# Shaping a nanobody against a DUF6156 family protein

A lone histidine sits among the hydrophobic side chains and glutamates of a site formed mostly by strands. It belongs to the target, a DUF6156 family protein from Derxia, possibly represented here by one domain.

Target sequence: MTVTTDTPVLRHFVTYTGVKLPLKLLDEVPESGLSNRNTFFRGWFDAEERVVKIEKSVYGEVELRHSYDYHPNGRVAKAVIELADEQTTVMTFDEDGGLLSSETSETDED

Starting nanobody: QVQLVESGGGLVQAEGSLRLSCLVSGDILGGVTLGWYRQAPGKQREFVARINDKGDTKYADSVRGRFTISKDNSKKTLYLQMGSLQPEDTAVYYCRLLAIMDYWGQGTQVTVSS

All structures and binding outcomes here come from computation, and none has been measured. Numbering runs sequentially along each chain and follows no antibody scheme.

The binder starts with its third binding loop, CDR3, against the hydrophobic patch, where the backbone of its Ile100 hydrogen-bonds to that histidine, target His66. CDR1 and CDR2 add polar contacts. Every substitution is in the binder, and each mutant is made from the running best and compared with it.

## Glycine 31 to serine

Q: What does a small hydroxyl side chain do here in CDR1?

A: The mutant ranks about the same and is not kept. Ser31 retains the backbone hydrogen bond to target Ser102 and adds one from its side chain, which may merely replace a bond to water.

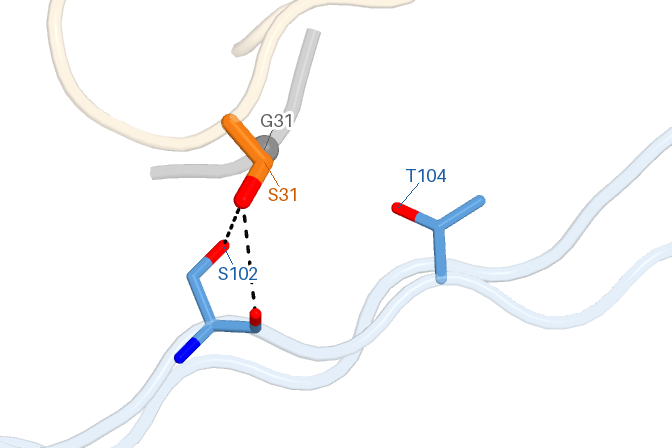
Glycine 31 to serine near target Ser102 and Thr104, with the old side chain gray, the new orange and target residues blue. Only one of the repeated predictions is pictured each time, with dashes for its possible hydrogen bonds; the text goes by what most predictions agree on, which may be fewer bonds.

## Isoleucine 100 to asparagine

Q: How does a polar amide fare in CDR3?

A: It ranks lower. Ile100 rests against target Leu21 and Ile81, whereas the mutant cannot be placed reliably. An amide probably finds too few hydrogen-bond partners among these hydrocarbons.

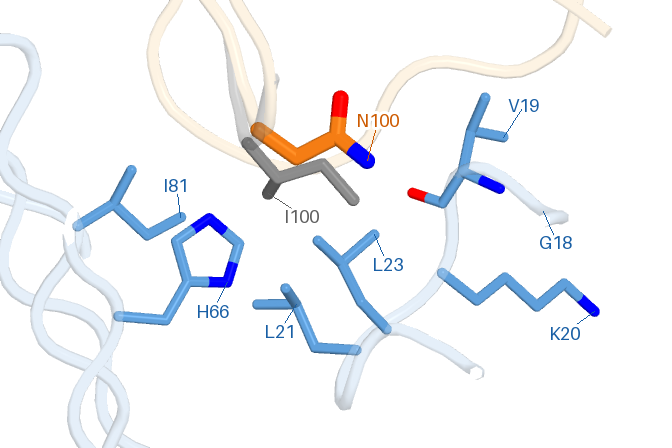
Isoleucine 100 to asparagine near target Leu21, His66 and Ile81.

## Leucine 98 to phenylalanine

Q: What happens when this CDR3 side chain becomes aromatic?

A: The ranking hardly moves, and leucine stays. Leu98 lies against target Leu83 and Gln87. Phenylalanine is also hydrophobic, but the mutant's pose is too uncertain to show whether it does the same.

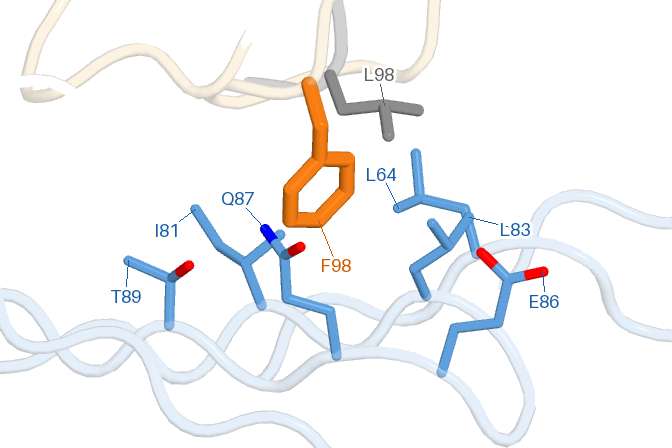
Leucine 98 to phenylalanine near target Leu83 and Gln87.

## Glycine 30 to serine

Q: How does this CDR1 position respond to serine?

A: The mutant ranks lower. Gly30 only grazes target Met91, Leu99 and Ser102, yet with serine no dependable pose emerges. The loop may need glycine's small size or backbone freedom.

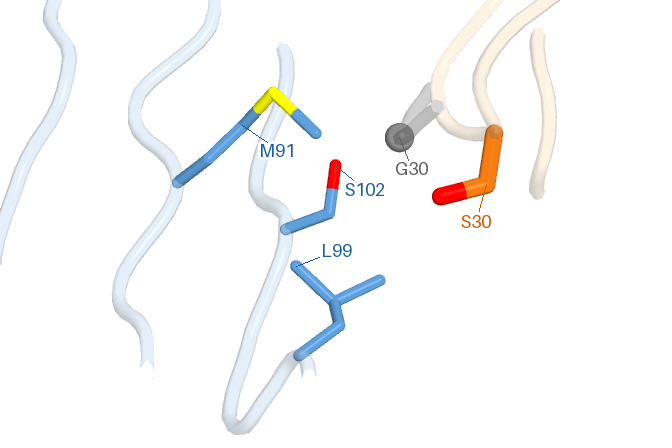
Glycine 30 to serine near target Met91, Leu99 and Ser102.

## Valine 32 to proline and asparagine 52 to tyrosine

Q: What comes of pairing proline in CDR1 with tyrosine in CDR2?

A: The pair ranks far higher and becomes the running best. Where Asn52 hardly reaches target Glu106, Tyr52 lies against it and hydrogen-bonds to it, a natural pairing of hydroxyl and carboxylate. Binder Arg50 shifts its salt bridge from target Glu106 to Glu86, and binder Ile100 gains contact with target Met91. Position 32 has no stable contact before or after, but proline could stiffen the loop, so neither substitution earns sole credit.

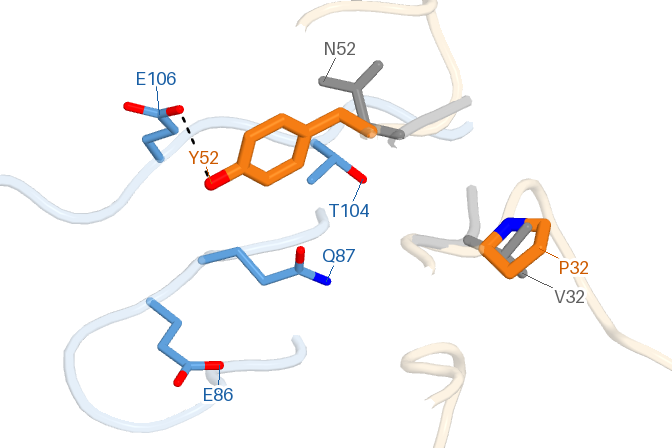
Valine 32 to proline and asparagine 52 to tyrosine, with target Glu86 and Glu106.

## Glycine 31 to valine and tyrosine 52 to histidine

Q: What follows from a branched residue at 31 and a smaller ring at 52?

A: This mutant ranks lower. Val31 loses glycine's faint contact with target Ser102, and His52 only brushes target Glu106, perhaps lacking tyrosine's reach. Binder Lys54 also loses its salt bridge to target Glu103, and binder Ile100 leaves target Met91. Either substitution could be responsible.

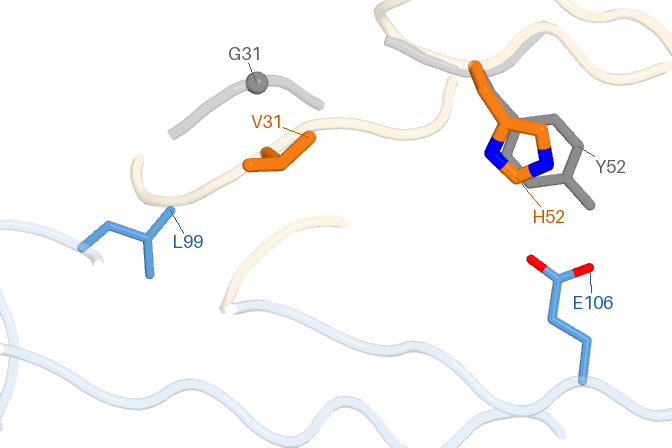
Glycine 31 to valine and tyrosine 52 to histidine, with target Leu99 and Glu106 and the old binder laid onto the new pose.

## Isoleucine 100 to glutamate

Q: How does this CDR3 position take a negative charge?

A: The design ranks far lower. Ile100 nestles among target Val19, Leu21, Ile81 and Met91, while the mutant has no trustworthy pose. Stripping water from a carboxylate to bury it there is probably costly.

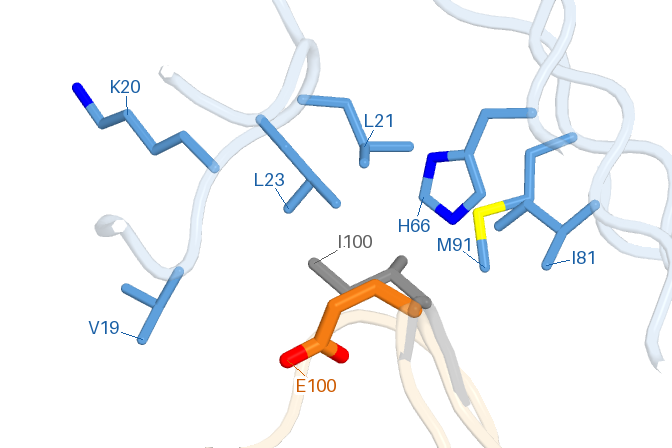
Isoleucine 100 to glutamate near target Val19, Leu21, Ile81 and Met91.

## Glycine 30 to proline and isoleucine 100 to tryptophan

Q: What do rigidity in CDR1 and bulk in CDR3 do together?

A: They rank far lower. Gly30's light contacts and Ile100's hydrophobic packing give way to an uncertain pose. Tryptophan may overfill the space between target Leu21 and Ile81, proline may distort CDR1, or both.

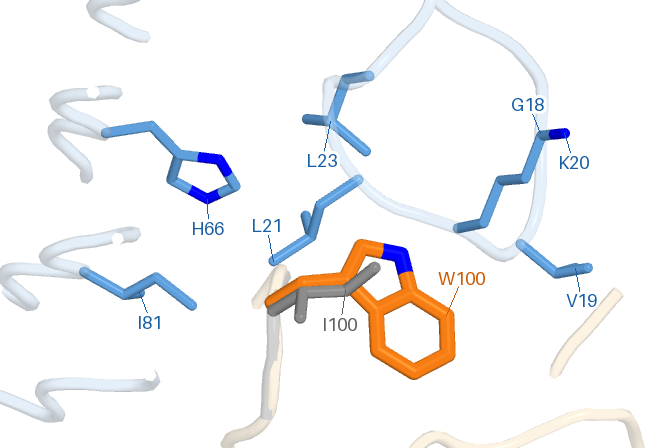
Isoleucine 100 to tryptophan near target Leu21, His66 and Ile81.

## Arginine 96 to asparagine and tyrosine 103 to aspartate

Q: Where does a more negative CDR3 rank?

A: Far lower. In the running best, Arg96 forms a salt bridge with target Glu86 and Tyr103 skims target Tyr16. The mutant's placement is unresolved. Removing a positive charge and adding a negative one plausibly suits this acidic site poorly, though the two effects cannot be separated.

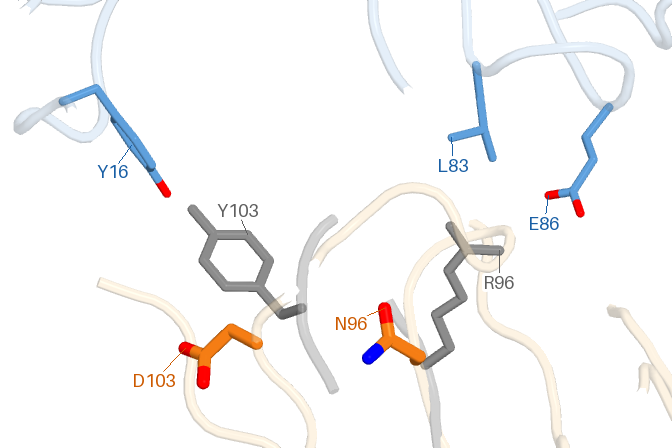
Arginine 96 to asparagine and tyrosine 103 to aspartate, laid onto the earlier pose, with target Tyr16 and Glu86.

## Tyrosine 52 to glycine

Q: What if this CDR2 side chain is removed?

A: The mutant ranks lower. The hydrogen bond and packing against target Glu106 disappear, and target Glu86 loses its bonds to binder Tyr37 and Arg50. This single substitution supports a role for Tyr52 itself, possibly including holding nearby contacts in place.

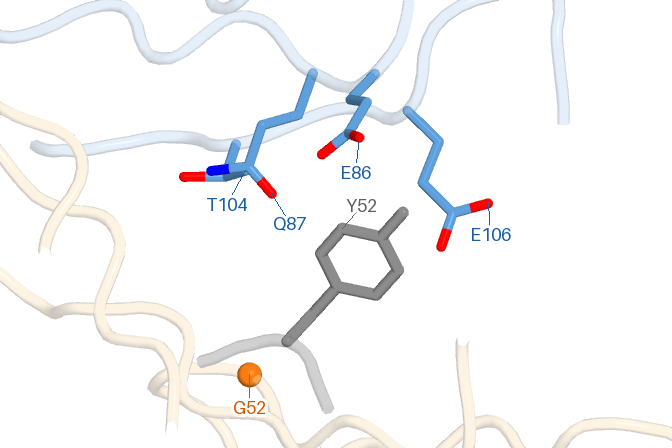
Tyrosine 52 to glycine near target Glu86 and Glu106.

## Lysine 58 to tyrosine and leucine 98 to tryptophan

Q: How do new aromatic rings in CDR2 and CDR3 fare?

A: Together they rank far lower. Beforehand, Lys58 forms a salt bridge with target Glu109 and Leu98 meets target Leu83 and Gln87. Afterwards the binder cannot be positioned with confidence. Lost charge and excess bulk are both plausible causes.

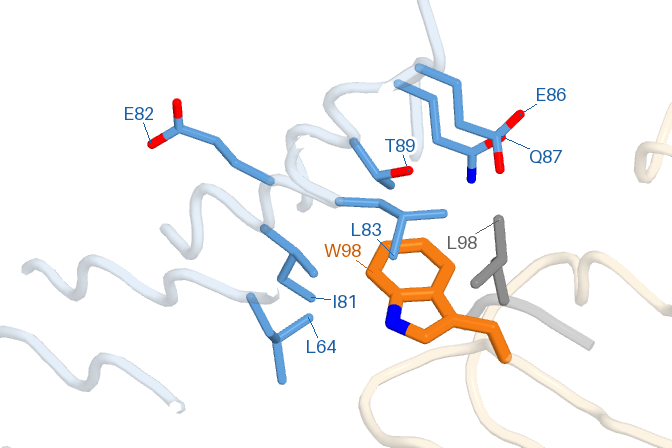
Leucine 98 to tryptophan near target Leu83 and Gln87.

## Glycine 31 to proline

Q: What does restricting the CDR1 backbone here do?

A: The design ranks lower. Pro31 presses against target Ser102, which glycine only grazes, and binder Leu29 gains contact with target Lys20. However, binder Ile100 loses target Met91, so the new contacts may come at the expense of a more useful one.

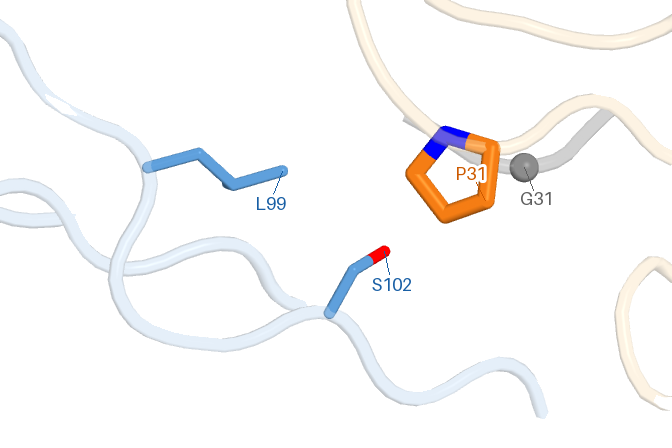
Glycine 31 to proline near target Leu99 and Ser102.

## Leucine 98 to valine and isoleucine 100 to threonine

Q: What happens when two CDR3 side chains shrink?

A: The mutant ranks higher, and both substitutions are carried forward. Val98 still meets target Leu83 and Gln87. Thr100 gives up target Val19 but keeps Leu21, Ile81, Met91 and the backbone bond to His66. Binder Tyr103 gains a hydrogen bond to target Tyr16.

Like isoleucine, and unlike asparagine or glutamate, threonine branches at its first side-chain carbon and offers a methyl group. That may preserve the fit, although the gain cannot be assigned to either substitution.

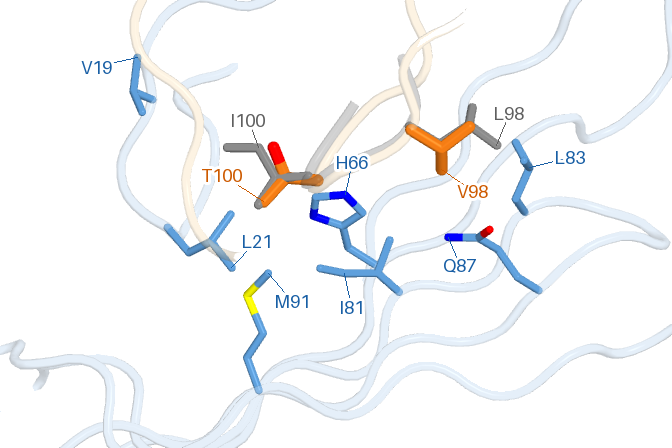
Leucine 98 to valine and isoleucine 100 to threonine, with target Leu21, Ile81, Leu83 and Met91.

## Tyrosine 52 to serine and threonine 100 to serine

Q: How does serine compare with these larger hydroxyl-bearing residues?

A: The double mutant ranks far lower and has no reliable pose. Ser52 is probably too short to engage target Glu106 as tyrosine does, and Ser100 lacks threonine's methyl for packing among target Leu21, Ile81 and Met91. Either loss could matter.

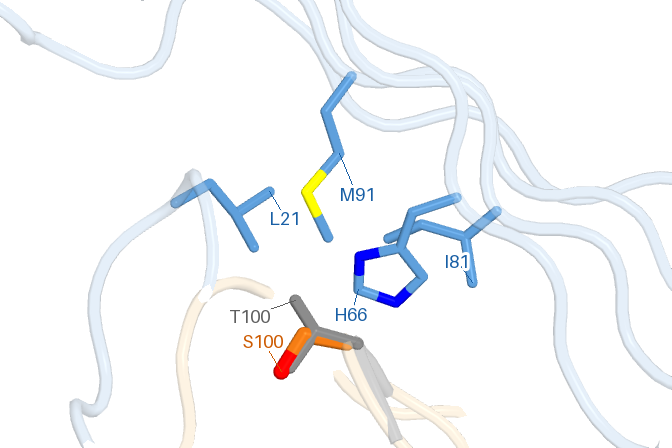
Threonine 100 to serine near target Leu21, His66, Ile81 and Met91.

## Aspartate 56 to serine

Q: What does removing a negative charge from CDR2 do?

A: The ranking is essentially unchanged, so aspartate remains. Neither residue makes lasting contact with the target, which may be why this charge matters little.

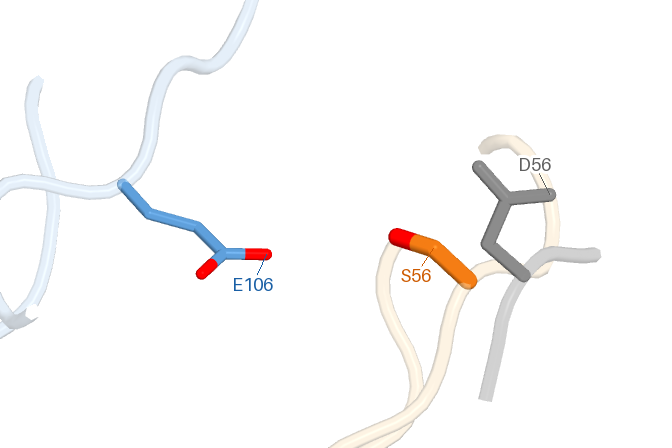
Aspartate 56 to serine, with target Glu106.

## Arginine 96 to tyrosine and aspartate 102 to isoleucine

Q: What if two charged CDR3 residues become neutral?

A: The result ranks far lower. In the running best, both touch target Leu83. Arg96 pairs with target Glu86, while Asp102 pairs with target Lys56 but lies near the like charge of target Glu63. The mutant can form neither salt bridge, and its doubtful pose leaves the cause open.

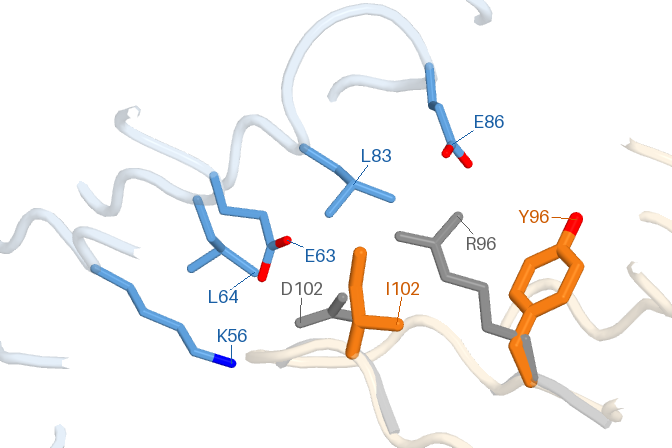
Arginine 96 to tyrosine and aspartate 102 to isoleucine, laid onto the earlier pose, with target Lys56, Glu63 and Glu86.

## Isoleucine 28 to tyrosine

Q: How does an aromatic residue fare early in CDR1?

A: It ranks higher and joins the running best. Old and new side chains alike only brush target Val19, so the contacts do not explain the gain.

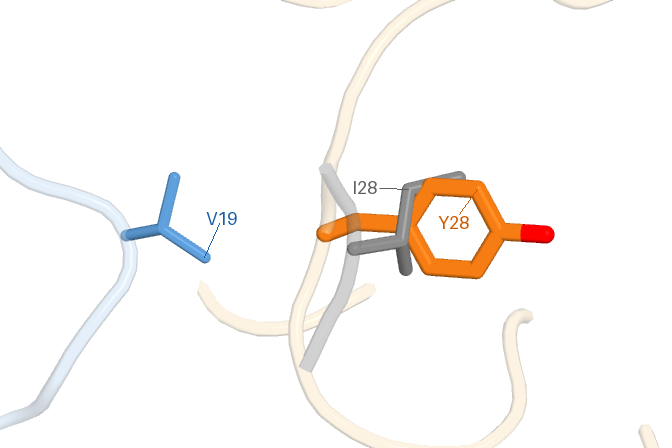
Isoleucine 28 to tyrosine near target Val19.

## Glycine 31 to tyrosine and tyrosine 103 to serine

Q: What results when CDR1 gains a ring and CDR3 gives one up?

A: This mutant ranks far lower. Tyr31 grazes target Ser102, where glycine now has no stable contact, and Ser103 skims target Tyr16 much as tyrosine does. Such small differences do not account for the drop.

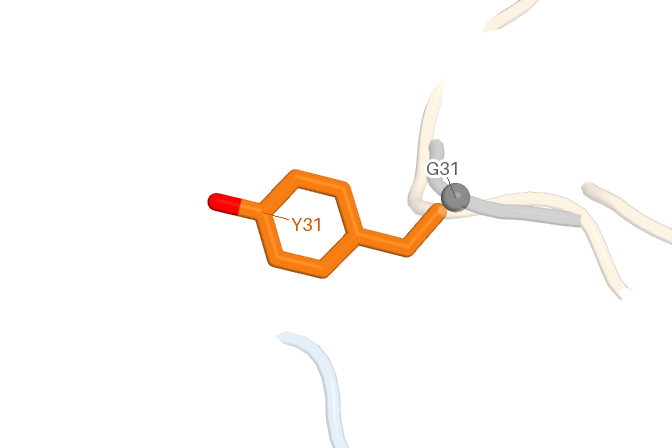
Glycine 31 to tyrosine, with no target residue close enough to draw.

## Aspartate 102 to isoleucine

Q: What does this CDR3 substitution do on its own?

A: It ranks higher and becomes the running best. Ile102 gives up the salt bridge to target Lys56 and settles against target Glu63 and Leu83. Added packing and relief of the repulsion from Glu63 probably outweigh that loss. Binder Arg50 gains packing against target Glu86, while binder Tyr37 loses its hydrogen bond there and binder Tyr52 leaves target Thr104.

By inference, replacing Arg96 is the likelier cause of the drop when arginine 96 to tyrosine accompanies this substitution, although the backgrounds also differ at position 28.

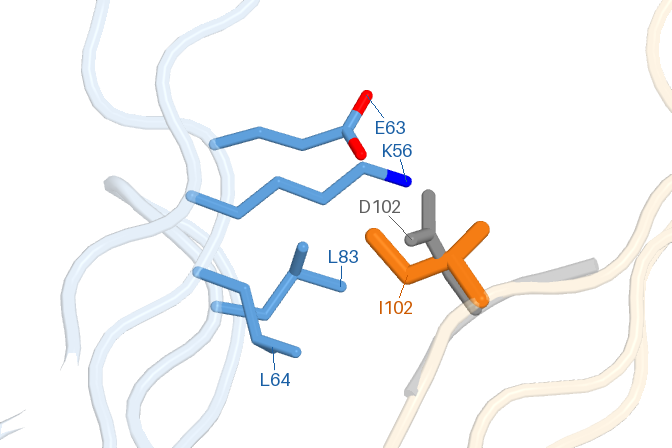
Aspartate 102 to isoleucine near target Lys56, Glu63 and Leu83.

## What this target wants from a binder

The overall best ranks far higher than the start in predicted binding. Its new residues are Tyr28, Pro32, Tyr52, Val98, Thr100 and Ile102.

Final nanobody: QVQLVESGGGLVQAEGSLRLSCLVSGDYLGGPTLGWYRQAPGKQREFVARIYDKGDTKYADSVRGRFTISKDNSKKTLYLQMGSLQPEDTAVYYCRLVATMIYWGQGTQVTVSS

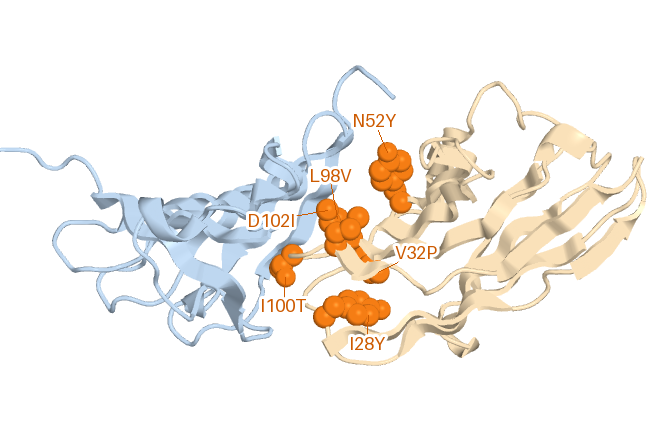
The final complex, with the target pale blue, the binder pale orange and side chains that differ from the start as orange spheres.

The predictions favor a CDR3 that covers the hydrophobic patch with compact, branched side chains: Val98 on target Leu83, Ile102 on target Glu63 and Leu83, and Thr100 among target Leu21, Ile81 and Met91, with its backbone bonded to His66. Two binder residues that are never varied extend this packing: Met101 against target Tyr16, Leu23, Phe41 and Leu64, and Leu29 against target Leu21, Met91 and Phe93.

Around the patch, the favored design meets acidic residues with positive charges and hydrogen-bond donors. Binder Arg50 and Arg96 pair with target Glu86, binder Lys54 with target Glu103, and binder Lys58 with target Glu106 and Asp110. Binder Tyr52 offers target Glu106 both a ring and a hydroxyl.

The predictions argue against asparagine or glutamate at binder position 100, serine at 30, proline at 31 and removal of the Tyr52 side chain. Tryptophan at 98 or 100 and replacement of Arg96 or Tyr103 also look unfavorable, though that evidence comes only from paired substitutions.